# Nanobody substitutions against a Bordetella SnoaL-like protein

The target was a SnoaL-like domain-containing protein from Bordetella.

Target sequence: MQADTITLCTNQWLRMYRCLDMRDYDGLLATLGEEVVWLRQGQRLQGRAAVRQALAQRSPTMRIHHLLTNVMAQDGDDRRCRLAAYMLVVRHEPGRELAGPAPLAGIESVRSTYADFAWQDGQWRIMGLHSDDISFQA

Starting nanobody, numbered sequentially like the target: EVKLVESGGGLVQPGGSLRLSCAASGSLSDFFLIGWYRQTPGKQRDLVADILLSGGALYGDSVKGRFTISRDNTKNTVYLQMNSLKPEDTAVYYCYGLTLEGKKYWGQGTQVTVSS

The two are predicted to dock like this:
């Protein structure tokens, strides 16, 4: 697997989580293939419509950052790529709009997370997402 | 051309076990998701279990703890191990796959009947 494939897929994965954290759901959906499958919070979300519907339930006041680290290629070729990472979550839910920084209570959770990518229409798109059970929890 | 072919269905007594197989005619790695649905007459197909290329699996609520999905890439086959079978598990079981190009494939189905 070529090094530029790993770099491009990693960037798409980081873009997806940045969009999630910023509640840019149109930007998030643009990183996904139409037939994406996301195993999220015990649910199977299949297709962009199912993802959009699930994300509409997220708190509008939550401050959250998903930090991907230790990204490693597991498998791939010129048409597919499989990456693993640790995901750290920092989160605060005030139940209201904050004007400034949220309190930092540390890392809420750490878990292994995985993404499957396919080359589609001139770009790498996320086709599969899932995570292991939480390894560390505050 | 990619085809999915189910096998391993049959008649079994309540409490018994069966193992279903789904063989892919091409490469199993052409699919990023493969799994099993089941259907009783007059009803929609229900998810039984599926598995991502990366190994993540999901089970329908009625089969959790009793069924296990697994894959064997050397045989281009996905297995559904069904234990503690109940009459409610009687259905046609369909293999389902989703390719990297986003194409959907269904097998022809295999009958599982749980009855004395």
């Amino acid at each position: 697997m070529q090094a530029d494939t790993i770099t491009l897929c990693t960037n798409q994965w980081l873009r997806m989580y940045r969009c999630l954290d910023m509640r840019d759901y149109d930007g998030l959906l643009a990183t996904l293939g139409e037939e994406v499958v996301w195993l999220r919070q015990g649910q199977r979300l299949q297709g962009r419509a199912a993802v959009r519907q699930a994300l509409a339930q997220r708190s509008p006041t939550m401050r959250i950052h998903h930090l991907l680290t230790n990204v490693m290629a597991q498998d791939g070729d010129d048409r597919r790529c499989r990456l693993a990472a640790y995901m750290l979550v920092v989160r605060h839910e005030p139940g209201r709009e904050l004007a400034g920084p949220a309190p930092l209570a540390g890392i809420e959770s750490v878990r292994s997370t995985y993404a499957d990518f396919a080359w589609q229409d001139g770009q790498w798109r996320i086709m599969g997402l899932h995570s292991d059970d939480i390894s560390f929890q505050a | 051309e990619v085809k999915l072919v189910e096998s391993g269905g049959g008649l079994v007594q309540p409490g018994g076990s069966l193992r279903l197989s789904c063989a892919a005619s091409g490469s199993l790695s052409d699919f990023f998701l493969i799994g099993w649905y089941r259907q009783t007459p007059g009803k929609q197909r229900d998810l039984v279990a599926d598995i991502l290329l990366s190994g993540g699996a999901l089970y329908g609520d009625s089969v959790k703890g009793r069924f296990t999905i697994s894959r064997d890439n050397t045989k281009n086959t996905v297995y559904l191990q069904m234990n503690s079978l109940k009459p409610e598990d009687t259905a046609v079981y369909y293999c389902y796959g989703l390719t990297l190009e986003g194409k959907k494939y269904w097998g022809q189905g295999t009958q599982v009947t749980v009855s004395s």

All structures and outcomes here were computed, and none was measured experimentally.

## D50L

D50L, in the binder's CDR2, was expected to hurt badly. The aspartate had formed a salt bridge with target R44, and with leucine the complex could not be modelled reliably. Losing that charge pairing was a likely cause.

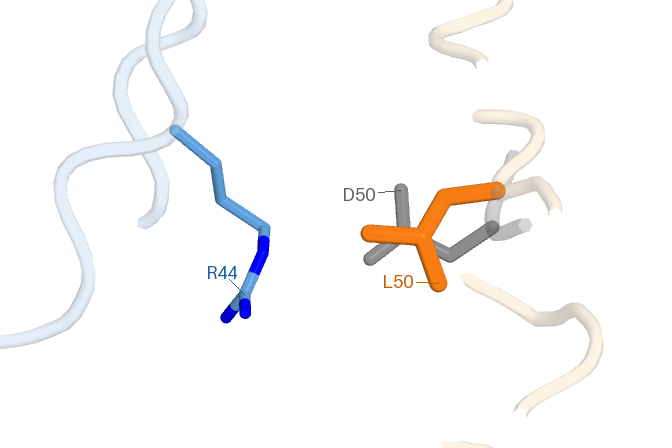
D50L beside target R44, with the old side chain gray, the new one orange and target residues blue. These views use one predicted model apiece and draw its polar contacts as dashes; the text goes by what most predictions agree on, which may be fewer bonds.

## G55D+E101D

This pair was predicted to hurt, leaving the parent sequence unchanged. Binder G55 in CDR2 had grazed target H130, while E101 in CDR3 had paired with R79 in a target loop. No dependable pose emerged, so either the added charge or the shortened acid could have been responsible.

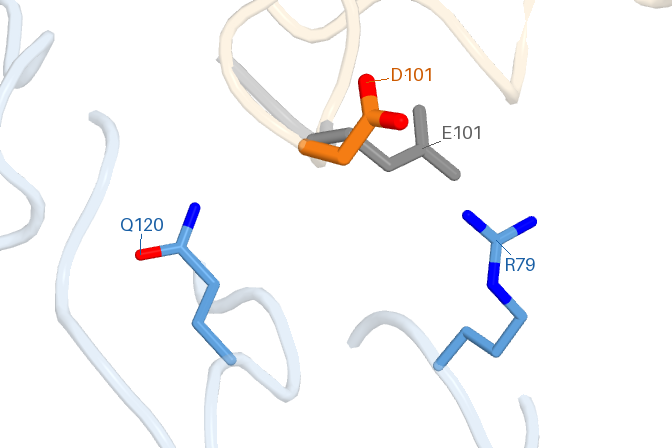
E101D with target R79 and Q120.

## L58K+L100E

A large setback was expected from L58K+L100E. Binder L58 in CDR2 had rested against target L39, Q43 and R44, and L100 in CDR3 against target R80 and A118. The variant's placement was uncertain. Putting charges at these packing positions probably cost nonpolar contact, though their effects could not be separated.

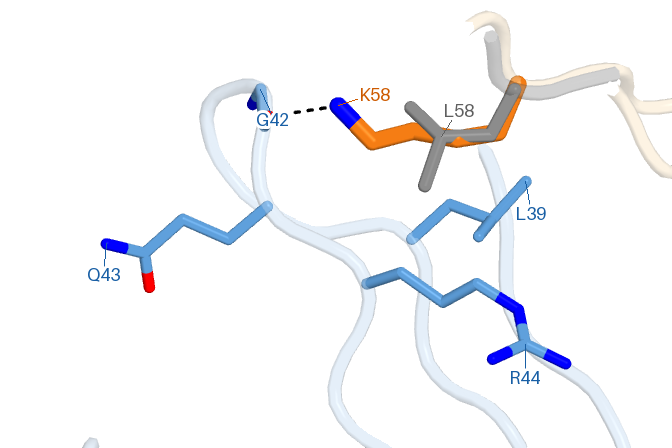
L58K with target L39, G42, Q43 and R44.

## G55F

G55F was expected to help greatly and became the parent sequence. Where glycine had only brushed target H130, phenylalanine lay against both H130 and L39, apparently covering unused strand surface. Binder F32 also reached target D116, although the hydrogen bond from binder Y37 to target R44 disappeared.

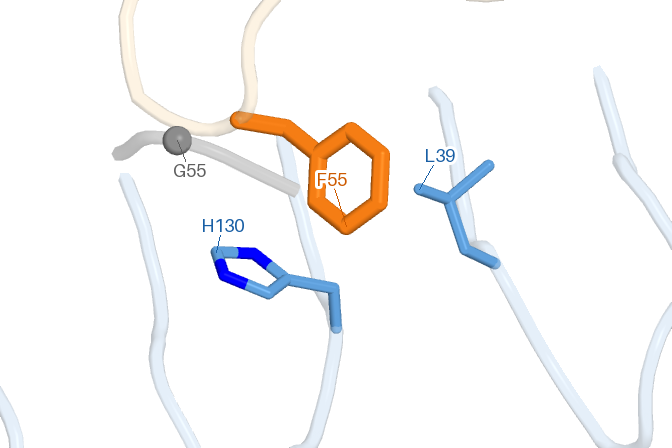
G55F with target L39 and H130.

## S54Y

Also in CDR2, S54Y was predicted to help and was carried forward. Serine had touched target R82 and hydrogen-bonded to D116. Tyrosine spread across target D75, R80, R82 and D116 and hydrogen-bonded to D75, suggesting that a broad ring with a polar tip suited this charged patch. In CDR1, binder S29 gained a backbone hydrogen bond to target R80, and binder D30 a salt bridge to target R79.

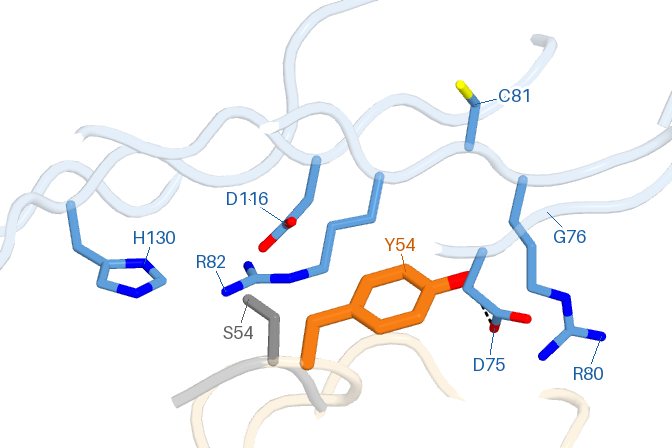
S54Y with target residues including D75, R80, R82 and D116.

## F55D

The prediction for F55D was that it would hurt severely. Aspartate still touched target L39 but lacked the ring's contact with H130. The binder shifted, breaking the links from its D30 to target R79 and its Y54 to target D75. A small, charged group seemed a poor cover for the leucine's nonpolar surface.

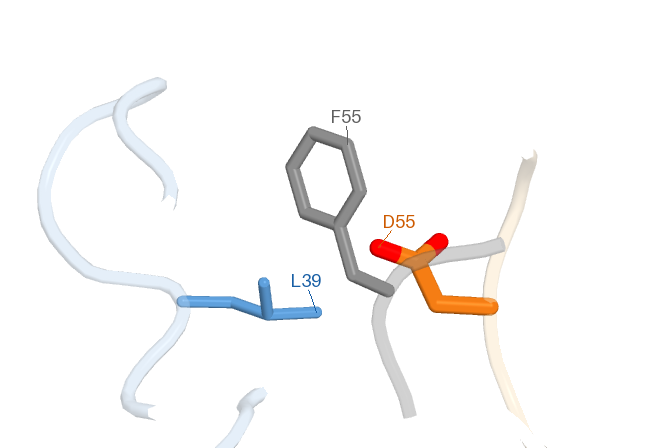
F55D near target L39, with the old binder laid onto the new pose.

## Y54N+G102K

Together, these substitutions were expected to hurt substantially. Binder Y54 had spanned the patch around target D75 and R82, whereas G102 in CDR3 had scarcely met target Q120. The variant yielded no trustworthy pose. Removing the ring was a plausible cause, but the added lysine could also have contributed.

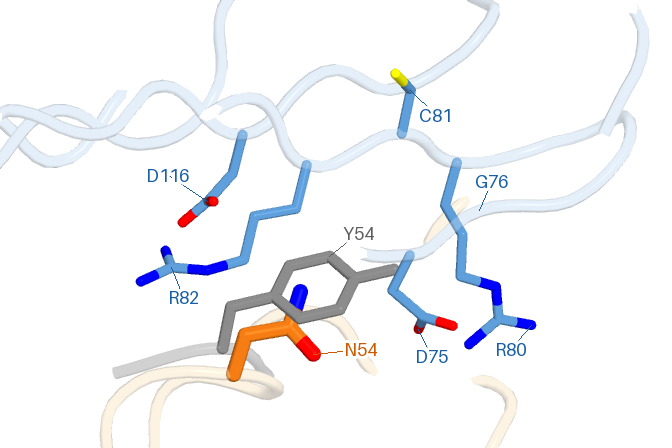
Y54N near target D75, R80, R82 and D116, with the variant laid onto the earlier design's pose.

## D50E+Y54D

D50E+Y54D was expected to do considerable harm. Glutamate at binder position 50 preserved the salt bridge with target R44. Aspartate at 54 kept only the packing on target R82 and brought negative charge close to target D75 and D116. Repulsion and lost coverage there were the likelier explanation, although D50E was never tried alone.

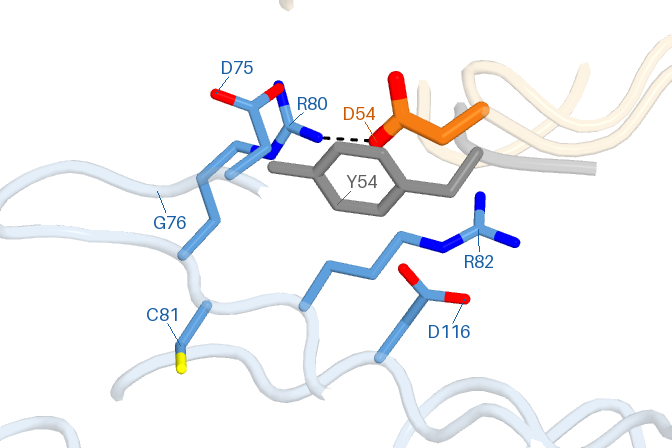
Y54D with target residues including D75, R82 and D116.

## F32T

In CDR1, F32T was predicted to hurt heavily. Phenylalanine had lain against target D116 and M127, while threonine hardly reached M127. The shorter side chain apparently could not fill the space over these strand residues.

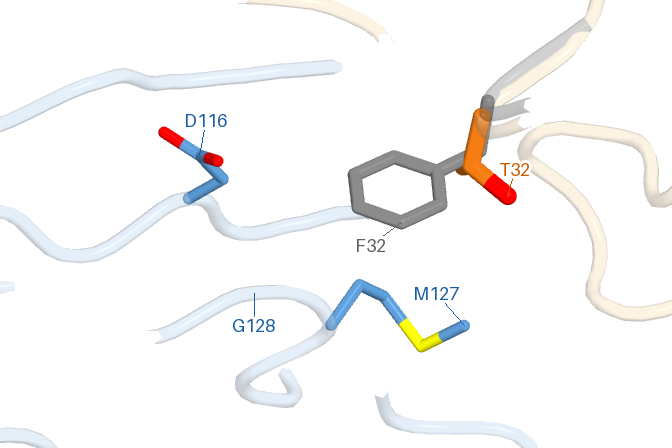
F32T with target D116, M127 and G128.

## F32Y+F55L

This variant was expected to help, and it replaced the parent sequence. Binder Y32 retained the ring's packing on target D116 and M127 and added a hydrogen bond to D116. Binder L55 covered target L39 and H130 as phenylalanine had, so an aromatic ring seemed unnecessary there. In CDR3, L98 gained contact with target M127, and L100 with target A118. Neither substitution could be credited individually.

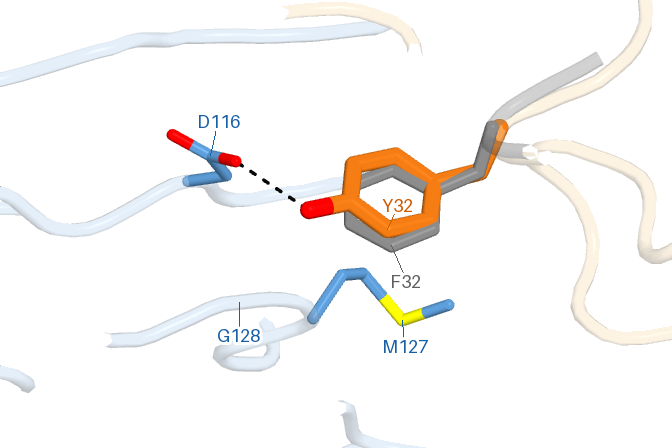
F32Y with target D116, M127 and G128.

## D50F

A steep loss was expected with D50F. The salt bridge to target R44 gave way to a glancing contact with target Q46, and binder Y32 lost its hold on target D116. As with leucine earlier, a hydrophobic side chain appeared unable to replace the acid.

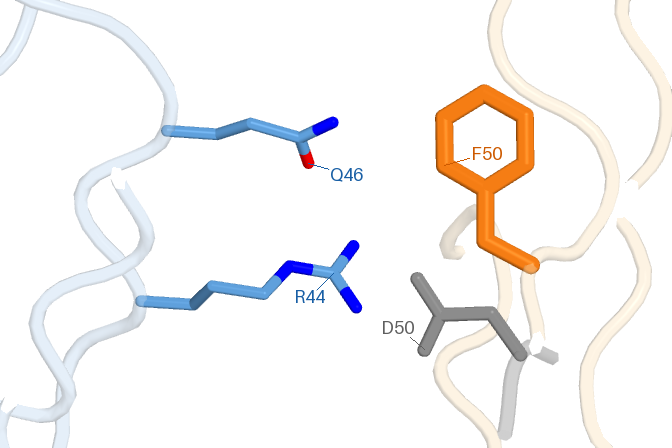
D50F with target R44 and Q46.

## L100F

L100F was predicted to hurt, so leucine stayed. Phenylalanine preserved the packing on target R80 and A118 and the backbone hydrogen bond to target Q120, but no longer met R79. The rigid ring may have fitted less well, though so small a contact change explained little.

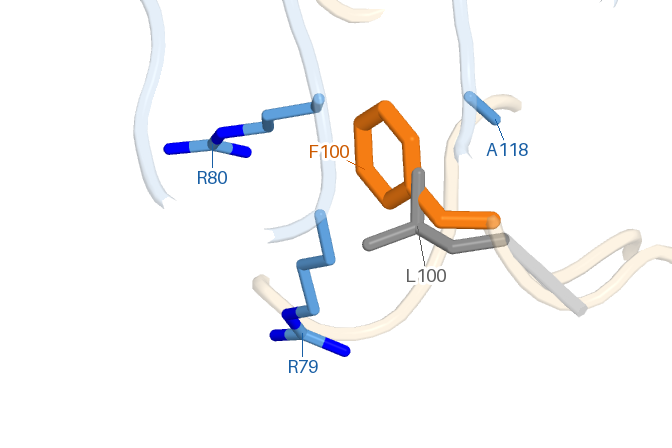
L100F with target R79, R80 and A118.

## L53F+Y54R

These adjacent CDR2 substitutions were expected to hurt sharply. Binder position 53 moved from target R80 to R82. Arginine at 54 formed a salt bridge with target D116 and a hydrogen bond with Q74, but gave up D75 and R80. Binder D30 and L100 both lost target R79. The new charge pair seemingly did not offset this rearrangement, which either substitution might have driven.

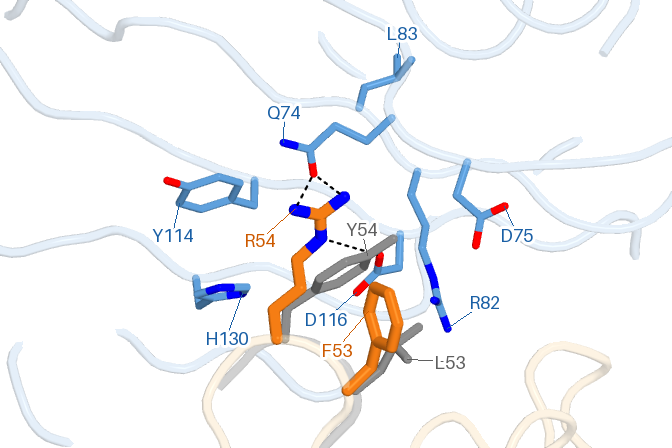
L53F+Y54R near target Q74, D75, R82 and D116, with the old binder laid onto the new pose.

## Y54S+L58F

For Y54S+L58F, the expectation was that it would hurt a great deal. Serine at binder position 54 offered a hydrogen bond to target D116 in place of tyrosine's broad packing. Phenylalanine at 58 lay on target R44 instead of L39, and binder Y32 lost its hydrogen bond to target D116. Either substitution could have disturbed the fit.

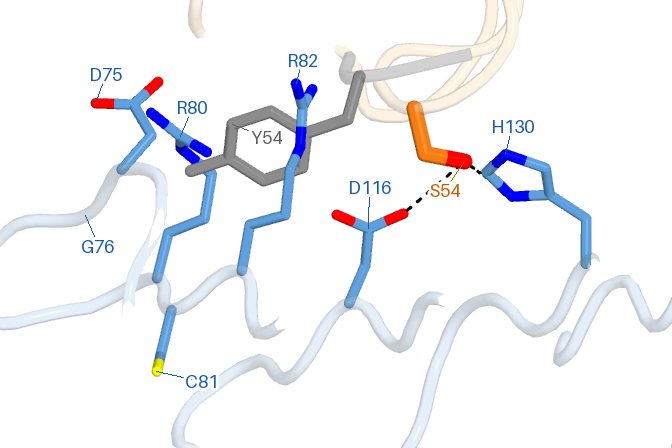
Y54S, from the double variant, with target residues including D75, R80, R82 and D116.

## Y54S

Alone, Y54S was also expected to hurt greatly. Serine hydrogen-bonded to target D116, touched R82 and made a backbone hydrogen bond with it, but reached neither D75 nor R80. Binder S29 also lost its bond to target R80. Reversion therefore sufficed for a large predicted loss, suggesting that hydrogen bonds could not replace the ring's coverage.

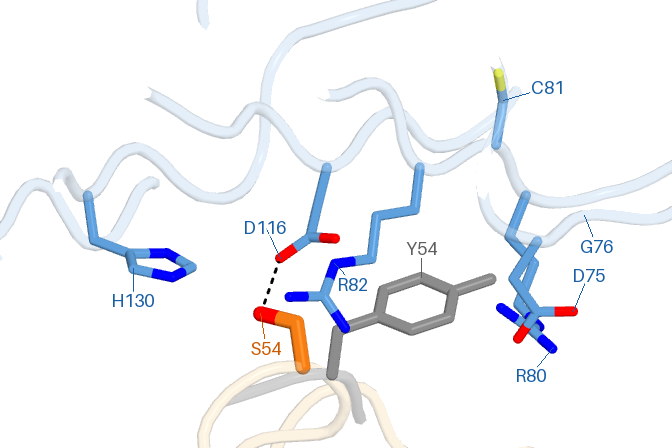
The single substitution Y54S with target residues including D75, R80, R82 and D116.

## The resulting design

The best design carried F32Y+S54Y+G55L. It had a confidently modelled interface and was expected to be a large improvement on the start.

Final sequence: EVKLVESGGGLVQPGGSLRLSCAASGSLSDFYLIGWYRQTPGKQRDLVADILLYLGALYGDSVKGRFTISRDNTKNTVYLQMNSLKPEDTAVYYCYGLTLEGKKYWGQGTQVTVSS

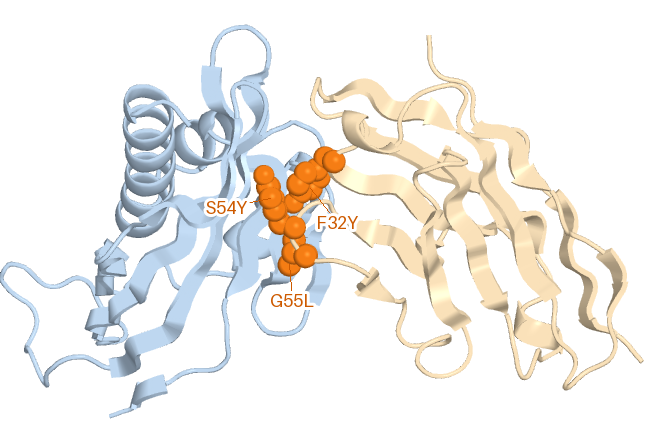
The final complex, with the target pale blue, the binder pale orange and side chains that differ from the start as orange spheres.

## What the target wanted

The predictions favored broad packing across the target's strands, supported by well-placed charges. Binder position 54 did best with tyrosine over target D75, R80, R82 and D116. Position 55 suited leucine or phenylalanine against target L39 and H130. Position 32 called for an aromatic ring over target D116 and M127, with tyrosine adding a modelled hydrogen bond. Position 50 favored an acid facing target R44, and position 100 preferred leucine to phenylalanine beside target R79, R80 and A118. Salt bridges from binder D30 and E101 to target R79, and from binder K104 to target E35, completed the interface, though none was tested in isolation.

The predictions argued against hydrophobic residues at binder position 50, aspartate at 55, threonine at 32 and serine at 54. Asparagine, aspartate or arginine at 54, and charges at 58 and 100, also looked unfavorable, but that evidence came only from paired substitutions.